# Mutations in a minibinder against an archaeal cupin domain-containing protein

The target is a cupin domain-containing protein from Archaea.

Target sequence: MGFKAVPYTDVELENVTEEGAEGAKIRWLISKKDQATRFAMRYFEIAEGGHSPLHTHPWEHEVFVMKGKCKVVCDGEESVLTEGGVIFVPENTKHNFQNIGEGELHFICVVPMMD

Starting binder sequence: GLEEKKEELKRKMYRYKRMLEQLIAQGGSYRKEFEEMYNEHFVNGKHVDDLSLKELEEKNAILRDFFRDMMPKMI

In silico complex, binder last:
């Protein structure tokens, strides 16, 4: 229950059920289940034409694009990132991540956990 | 000291309150969960300013654990 060192592909891929998400799946790479206390690291797989919800919340995202072509919208500003792209979403900004490429979009997304 | 800790915990309670209000207002799949927490801790019962240190500690722990569960679920 402490130390964890596994290939990310060993972590179960689950459906995302949040309203507004389309074609999204998640791997809980490191989370509360692993006794992490400060951050949760999630791996998202977004099907072609899929996207995350367009929403706002009072915490930030730190994102690293692993594969595919991501259009991120943040308070009306748009950017397109591919493999190696880095995205910071500040708290309280209206945002989503859209797969605008062919094939799957994969990205790592880190969020804070309440202190 | 004790009074400083109590004020710190009150500030955290008001942060949770504002977070819940914001999340409830936008709607979405977790609106009911946020509403339940809001009603339990900020509508029903004592006002935050009237809570004892022990009550503040208990409510802060509940709200912290709730947000630790909910925040990672939102993309």
């Amino acid at each position: 229950m402490g130390f964890k060192a596994v290939p990310y592909t060993d972590v179960e891929l689950e459906n995302v059920t949040e309203e507004g998400a389309e074609g999204a799946k998640i791997r809980w790479l490191i989370s509360k289940k692993d006794q992490a206390t400060r951050f949760a690291m999630r791996y998202f797989e977004i099907a072609e034409g899929g996207h995350s919800p367009l929403h706002t919340h009072p915490w930030e995202h730190e994102v690293f694009v692993m594969k595919g072509k991501c259009k991120v919208v943040c308070d009306g500003e748009e950017s397109v990132l591919t493999e190696g792209g880095v995205i910071f979403v500040p708290e309280n900004t209206k945002h989503n991540f859209q797969n605008i490429g062919e094939g799957e979009l994969h990205f790592i997304c880190v969020v804070p956990m309440m202190d | 000291g004790l009074e400083e800790k109590k004020e710190e915990l009150k500030r955290k309670m008001y942060r949770y309150k504002r977070m819940l209000e914001q999340l409830i207002a936008q709607g979405g799949s977790y609106r009911k969960e946020f509403e339940e927490m809001y009603n339990e801790h900020f509508v029903n019962g004592k006002h935050v300013d009237d809570l004892s240190l022990k009550e503040l500690e208990e409510k802060n722990a509940i709200l912290r654990d709730f947000f630790r569960d909910m925040m990672p679920k939102m993309i």

Every structure and every effect on binding described here comes from computation, and none has been measured in an experiment.

## M to F at position 19, S to T at position 29 and K to R at position 73

The first mutant combines M to F at position 19, S to T at position 29 and K to R at position 73, and its predicted affinity falls. In the starting binder, M19 of helix 1 rests against target P58, W59 and M114, loop residue S29 contacts target E18 and E19, and K73 of helix 3 lies on target W28. The mutant cannot be placed reliably on the target, and the loss cannot be assigned to any one mutation. The starting design remains the parent sequence.

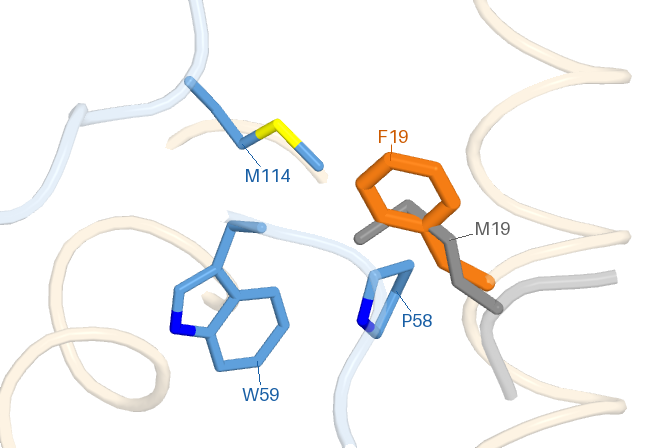
M to F at binder position 19 beside target P58, W59 and M114, with the old side chain in gray, the new one in orange and target residues in blue. Throughout, dashed lines are the polar contacts of just the one model drawn; the discussion ignores those that don't recur across predictions.

## K to R at position 73

On its own, K to R at position 73 is predicted to be neutral. The lysine packs against target W28, whereas the arginine only grazes W28, E18 and R42. Exchanging one long, positive side chain for another appears to matter little, which suggests that the previous loss involves position 19 or 29. The parent sequence is unchanged.

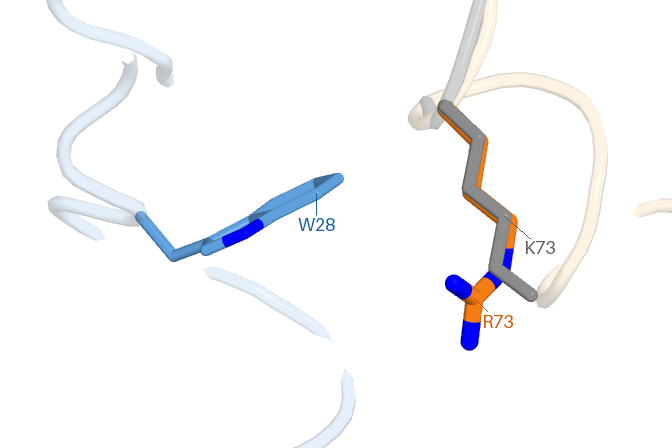
K to R at binder position 73, with target W28.

## F to W at position 67

F to W at position 67, in helix 3, gives a predicted gain. The phenylalanine packs on target M114, and the larger indole ring also reaches target W59, although binder L23 loses its contact with target P58. Broader coverage of this nonpolar patch may account for the gain. The mutant becomes the parent sequence.

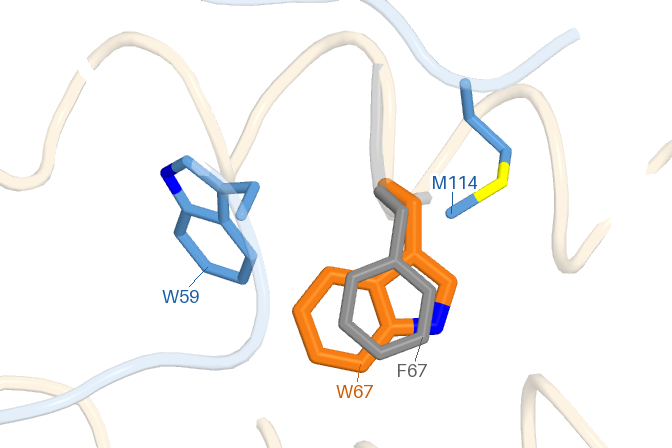
F to W at binder position 67, with target W59 and M114.

## P to L at position 72

Predicted affinity decreases with P to L at position 72. This proline, near the end of helix 3, fits against target W28, A40 and V111, while its backbone hydrogen-bonds to target R42. Leucine keeps the bond and the W28 contact but trades A40 and V111 for M113. New contacts form elsewhere along helix 3, yet binder Y16 and M19 lose packing on the target. The compact proline ring probably seats the binder in a way leucine cannot, and it is retained.

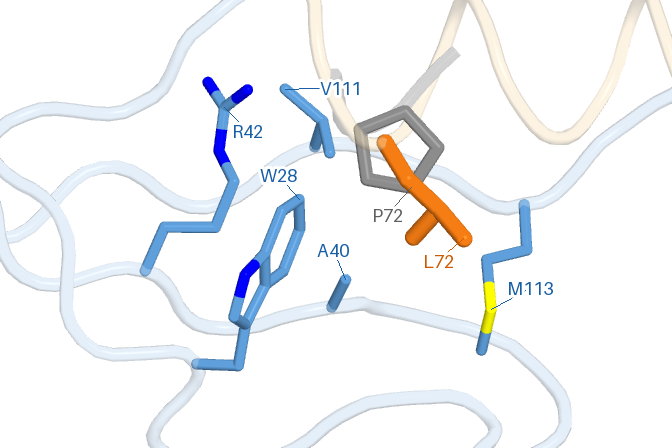
P to L at binder position 72, with target W28, A40, R42, V111 and M113.

## R to N at position 68

R to N at position 68, also in helix 3, is expected to enhance affinity. Both residues pack on target M113 and M114 and hydrogen-bond to the M114 backbone, and asparagine gives up a further bond to the backbone of target T37. Elsewhere, binder I75 gains contact with target F97 and binder W67 leaves M114. The contacts offer no clear explanation, although a short side chain may make the M114 bond at a lower cost in flexibility. N68 is carried forward.

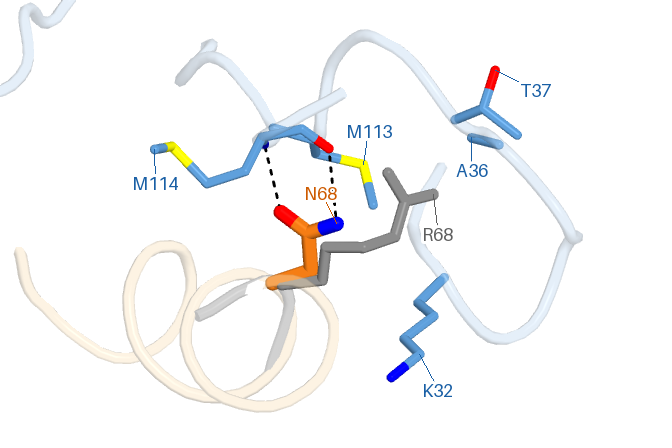
R to N at binder position 68, with target K32, A36, T37, M113 and M114.

## K to L at position 73

Predicted affinity rises with K to L at position 73. The partner is target W28 both before and after, so the difference probably lies in the quality of that contact. Leucine offers the indole ring a branched nonpolar surface and has no charge to keep solvated, unlike either lysine or arginine. L73 joins the parent sequence.

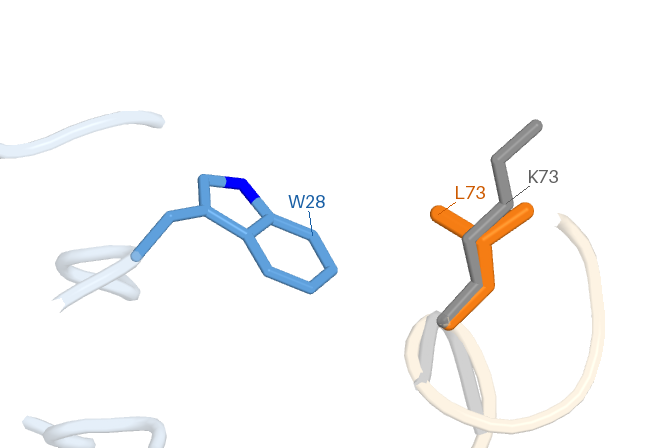
K to L at binder position 73, with target W28.

## M to K at position 74

M to K at position 74, in the binder's C-terminal loop, is predicted to be deleterious. The methionine packs on target E18, H55 and W59, with a backbone hydrogen bond to target R42. Lysine preserves that bond and the contacts with both rings, and forms a salt bridge with E18. In this setting the ion pair may not repay the cost of partly burying a charge. The parent sequence keeps M74.

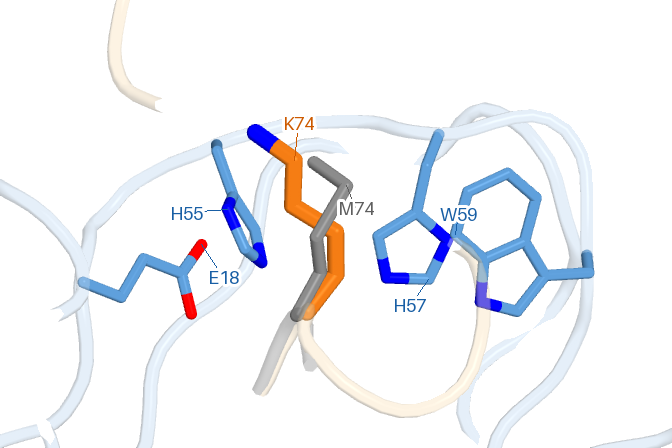
M to K at binder position 74, with target E18, H55, H57 and W59.

## R to I at position 15, L to V at position 23 and I to H at position 75

A large predicted loss follows from combining R to I at position 15, L to V at position 23 and I to H at position 75. In the parent sequence, helix 1 residues R15 and L23 touch target M114 and H57, respectively. The binder's terminal I75 sits in a pocket lined by target V16, F44, S52, P53 and F97, with backbone hydrogen bonds to target E18, H55, H61 and H95. No dependable model of the complex emerges for the mutant. A polar ring in this largely nonpolar pocket is a plausible cause, but the mutations are not separated here, and none is kept.

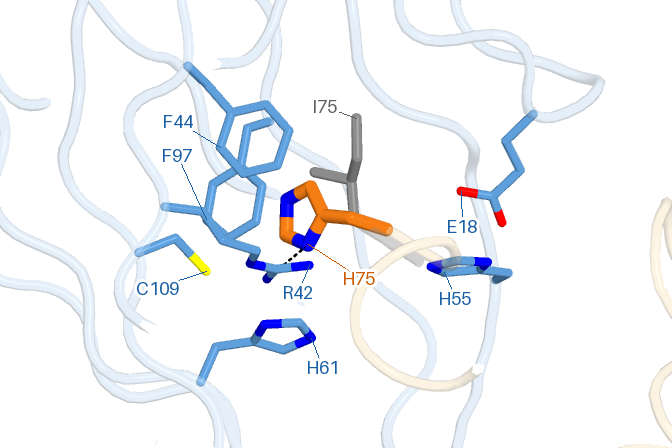
I to H at binder position 75, with target E18, R42, F44, H55, H61, F97 and C109.

## W to F at position 67

Reverting W to F at position 67 leaves predicted affinity essentially unchanged. The tryptophan now packs only on target W59, and the phenylalanine makes just a glancing contact with target M114. Binder R15 and Q22 also lose contact with target M114 and P58, respectively. The earlier advantage of tryptophan thus seems to depend on the surrounding sequence, which has since changed at positions 68 and 73. W67 stays in the parent sequence.

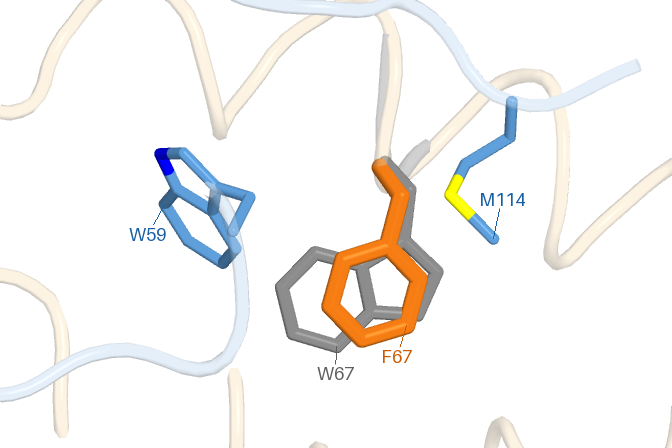
W to F at binder position 67, with target W59 and M114.

## S to D at position 29

S to D at position 29 is expected to reduce affinity. The serine, in the loop after helix 1, hydrogen-bonds to the backbone of target E19. Aspartate keeps this bond but brings its negative charge close to the E19 side chain, and binder R15 and Q26 lose packing on target M114 and H55. Repulsion from this acidic target loop is the likely reason for the loss, and the serine is retained.

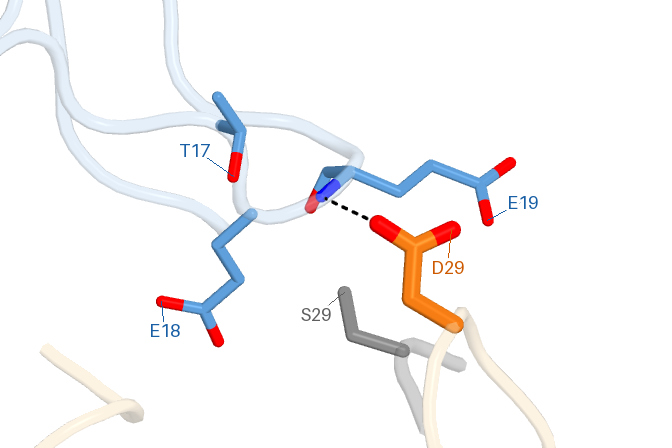
S to D at binder position 29, with target T17, E18 and E19.

## L to I at position 73, M to L at position 74 and I to K at position 75

Predicted affinity falls sharply when L to I at position 73, M to L at position 74 and I to K at position 75 are made together. The original residues cover target W28, the surface around H55 and W59, and the pocket at F44 and F97. With all of them replaced, the binder's position on the target becomes uncertain. Lysine at 75 is the most drastic change, since it offers a charge to a mostly nonpolar pocket, but altered branching at 73 and 74 could also contribute. The mutant is discarded.

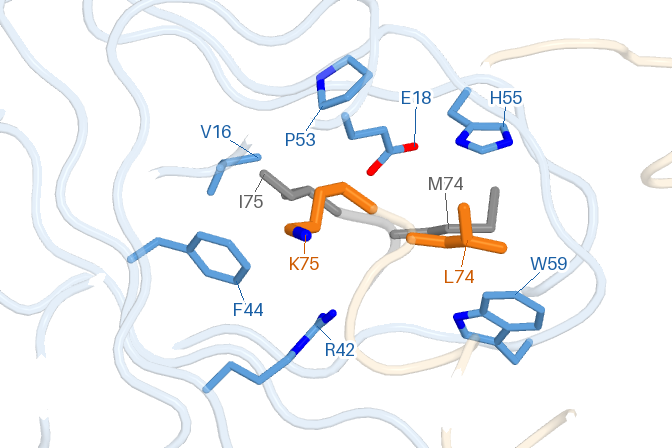
I to K at binder position 75 and M to L at position 74, with target V16, E18, R42, F44, P53, H55 and W59.

## Q to D at position 26, W to F at position 67 and M to K at position 74

Together, Q to D at position 26, W to F at position 67 and M to K at position 74 are predicted to be beneficial. In helix 1, D26 keeps the glutamine's hydrogen bond to the backbone of target T56 and packs on T56 instead of H55. F67 lies on target M114, whereas the tryptophan lay on W59. K74 retains the methionine's contacts and adds target H57, this time without a salt bridge to E18. Binder Q22 loses its contacts with target P58 and N92.

Made singly, the mutation at 67 is predicted to be neutral and that at 74 deleterious. D26 is never tested alone, so the gain could come from it or from the way the residues fit together. All three mutations enter the parent sequence.

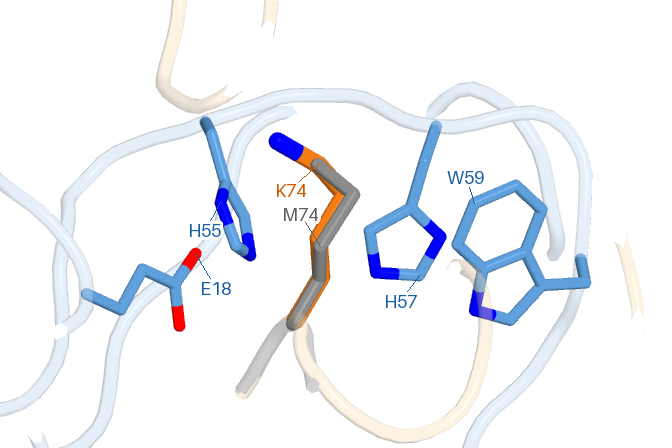
M to K at binder position 74, with target E18, H55, H57 and W59.

## M to I at position 19, N to W at position 68 and P to L at position 72

The mutant carrying M to I at position 19, N to W at position 68 and P to L at position 72 is expected to reduce affinity greatly. It has no reliable bound structure. In the parent sequence, binder M19 and N68 both contact target M114, and P72 fits against target W28, A40 and V111. Leucine at 72 already gives a predicted loss alone, and a bulky tryptophan at 68 may add crowding, but their shares are unknown. None of these mutations is adopted.

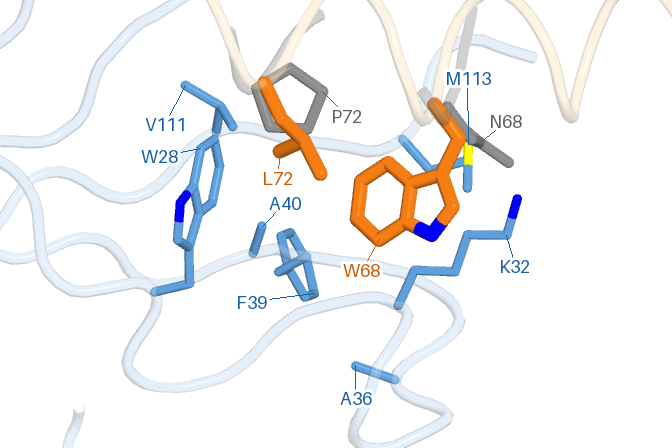
N to W at binder position 68 and P to L at position 72, with target W28, K32, A36, F39, A40, V111 and M113.

## Y to K at position 30

Y to K at position 30 produces a large predicted loss. This loop tyrosine only brushes target E18, and the lysine finds no stable partner despite the acidic residues nearby. Binder S29 shifts its packing from target E18 to E19, and binder M70 comes to touch target W59. These modest changes do not explain the size of the effect; the ring may instead help to hold the binder's own loop in shape. Y30 is kept.

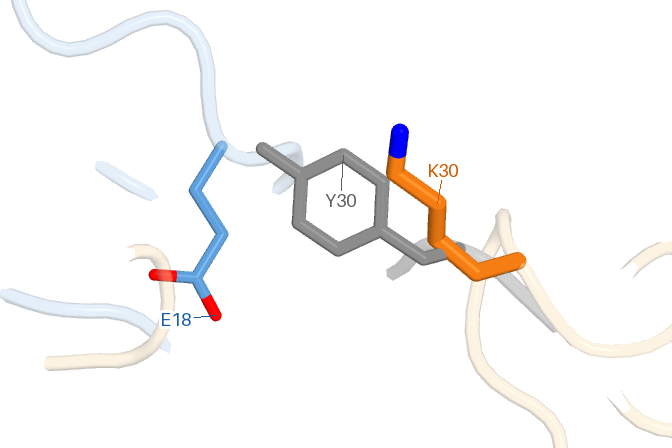
Y to K at binder position 30, with target E18.

## N to Q at position 68

With N to Q at position 68, predicted affinity decreases steeply. The asparagine packs on target M113 and M114 and bonds to the M114 backbone, while the glutamine mutant yields no trustworthy model of the complex. An extra methylene may put the amide out of register with that backbone. Length alone is an unlikely cause, because the longer arginine makes the same bond. N68 remains.

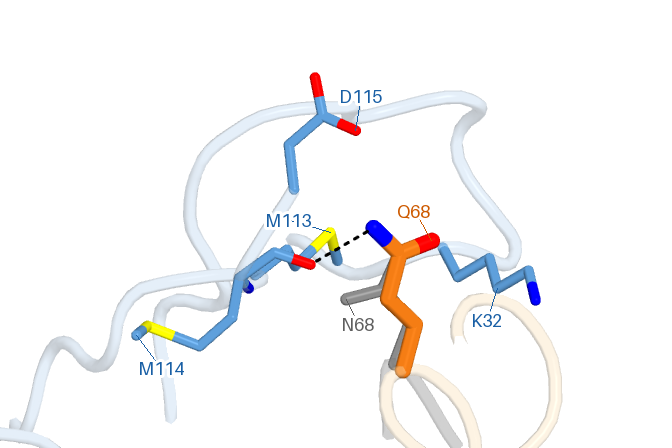
N to Q at binder position 68, with target K32, M113, M114 and D115.

## K to Q at position 74

K to Q at position 74 lowers predicted affinity. Glutamine keeps the backbone bond to target R42 and the packing on target E18, H55 and W59, but loses H57. A new backbone bond from binder I75 to target H55 does not compensate. Glutamine's shorter nonpolar stretch may suit these rings less well than that of lysine or methionine. The parent sequence retains K74.

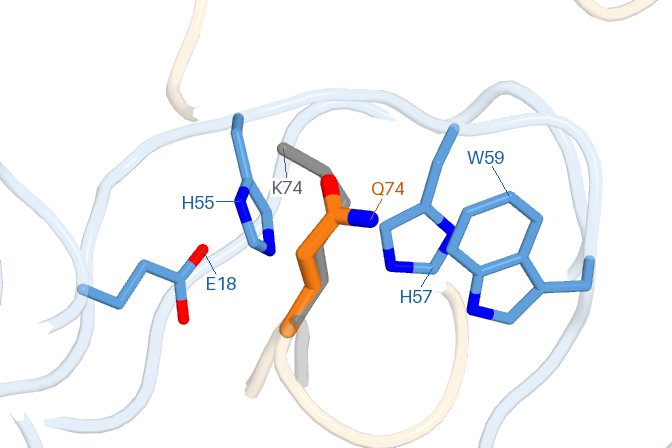
K to Q at binder position 74, with target E18, H55, H57 and W59.

## N to L at position 68

N to L at position 68 is predicted to be strongly deleterious, and the mutant cannot be positioned on the target with confidence. Leucine is close to asparagine in size and might seem suited to target M113 and M114, but its side chain cannot hydrogen-bond to the M114 backbone. Together with the glutamine result, this suggests a need for a precisely placed donor. The asparagine again stays.

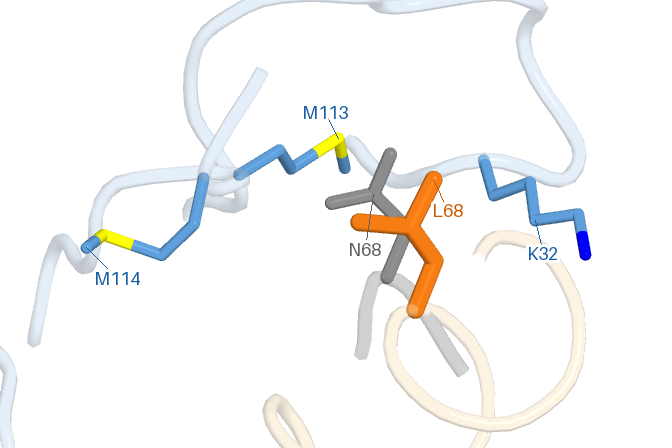
N to L at binder position 68, with target K32, M113 and M114.

## L to V at position 23

L to V at position 23 has no appreciable effect on predicted affinity. The smaller valine still packs on target P58 and W59 but no longer reaches H57. Binder M19 loses contact with W59, and the salt bridge between binder K12 and target D115 disappears. These contacts appear dispensable here, and the tolerance of valine suggests that the earlier loss with V23 involves position 15 or 75. The parent sequence keeps L23.

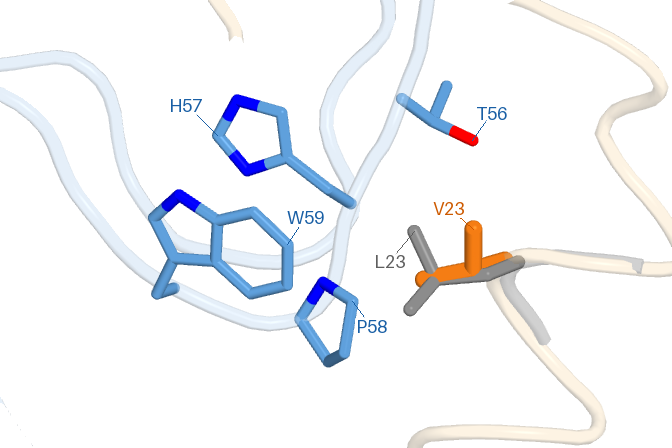
L to V at binder position 23, with target T56, H57, P58 and W59.

## I to Y at position 75

Predicted affinity falls substantially with I to Y at position 75. Tyrosine still packs on target V16, F44, S52 and P53 and extends to A24, but loses F97 and the backbone hydrogen bonds to target E18 and H61. Binder K74 also loses contact with E18. The larger ring probably displaces the binder's terminus from its bonding partners, so I75 is retained.

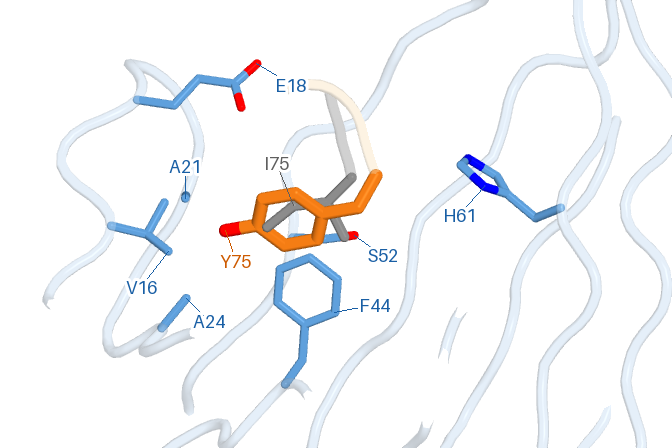
I to Y at binder position 75, with target V16, E18, A21, A24, F44, S52 and H61.

## The resulting design

The best design carries Q to D at position 26, R to N at position 68, K to L at position 73 and M to K at position 74, with position 67 back at its original phenylalanine. Its interface is modelled with confidence, and it shows a large predicted gain over the starting binder.

Final binder sequence: GLEEKKEELKRKMYRYKRMLEQLIADGGSYRKEFEEMYNEHFVNGKHVDDLSLKELEEKNAILRDFFNDMMPLKI

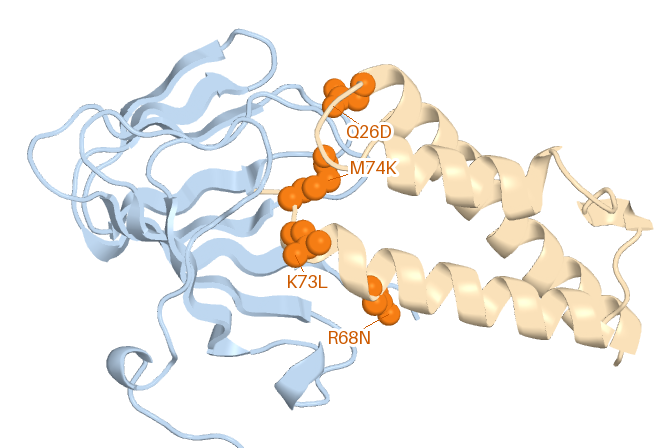
The final complex, with the target in pale blue, the binder in pale orange and side chains that differ from the start as orange spheres.

## What the predictions favor against this target

The binder's C-terminal segment carries much of the modelled interface. The predictions favor isoleucine at 75, filling the pocket of target V16, F44, P53 and F97 while its backbone bonds to E18 and H61. They favor proline at 72 against target W28, A40 and V111, and nonpolar leucine at 73 on W28. Position 74 seems to need a long side chain across target H55 and W59, with lysine favored only in the company of D26 and F67.

A second patch centers on target M114, P58 and W59. Here asparagine is preferred at binder position 68, where it bonds to the M114 backbone. Either phenylalanine or tryptophan serves at 67, and either leucine or valine at 23. Binder M19 spans this patch and D26 bonds to nearby target T56, although neither is varied alone. Beside target E18 and E19, the predictions favor keeping binder S29 and Y30.

The choices to avoid are tyrosine at 75, leucine at 72, glutamine or leucine at 68, glutamine at 74, lysine at 30 and a negative charge at 29. Histidine and lysine at 75 are also suspect, although each appears only in combination with other mutations.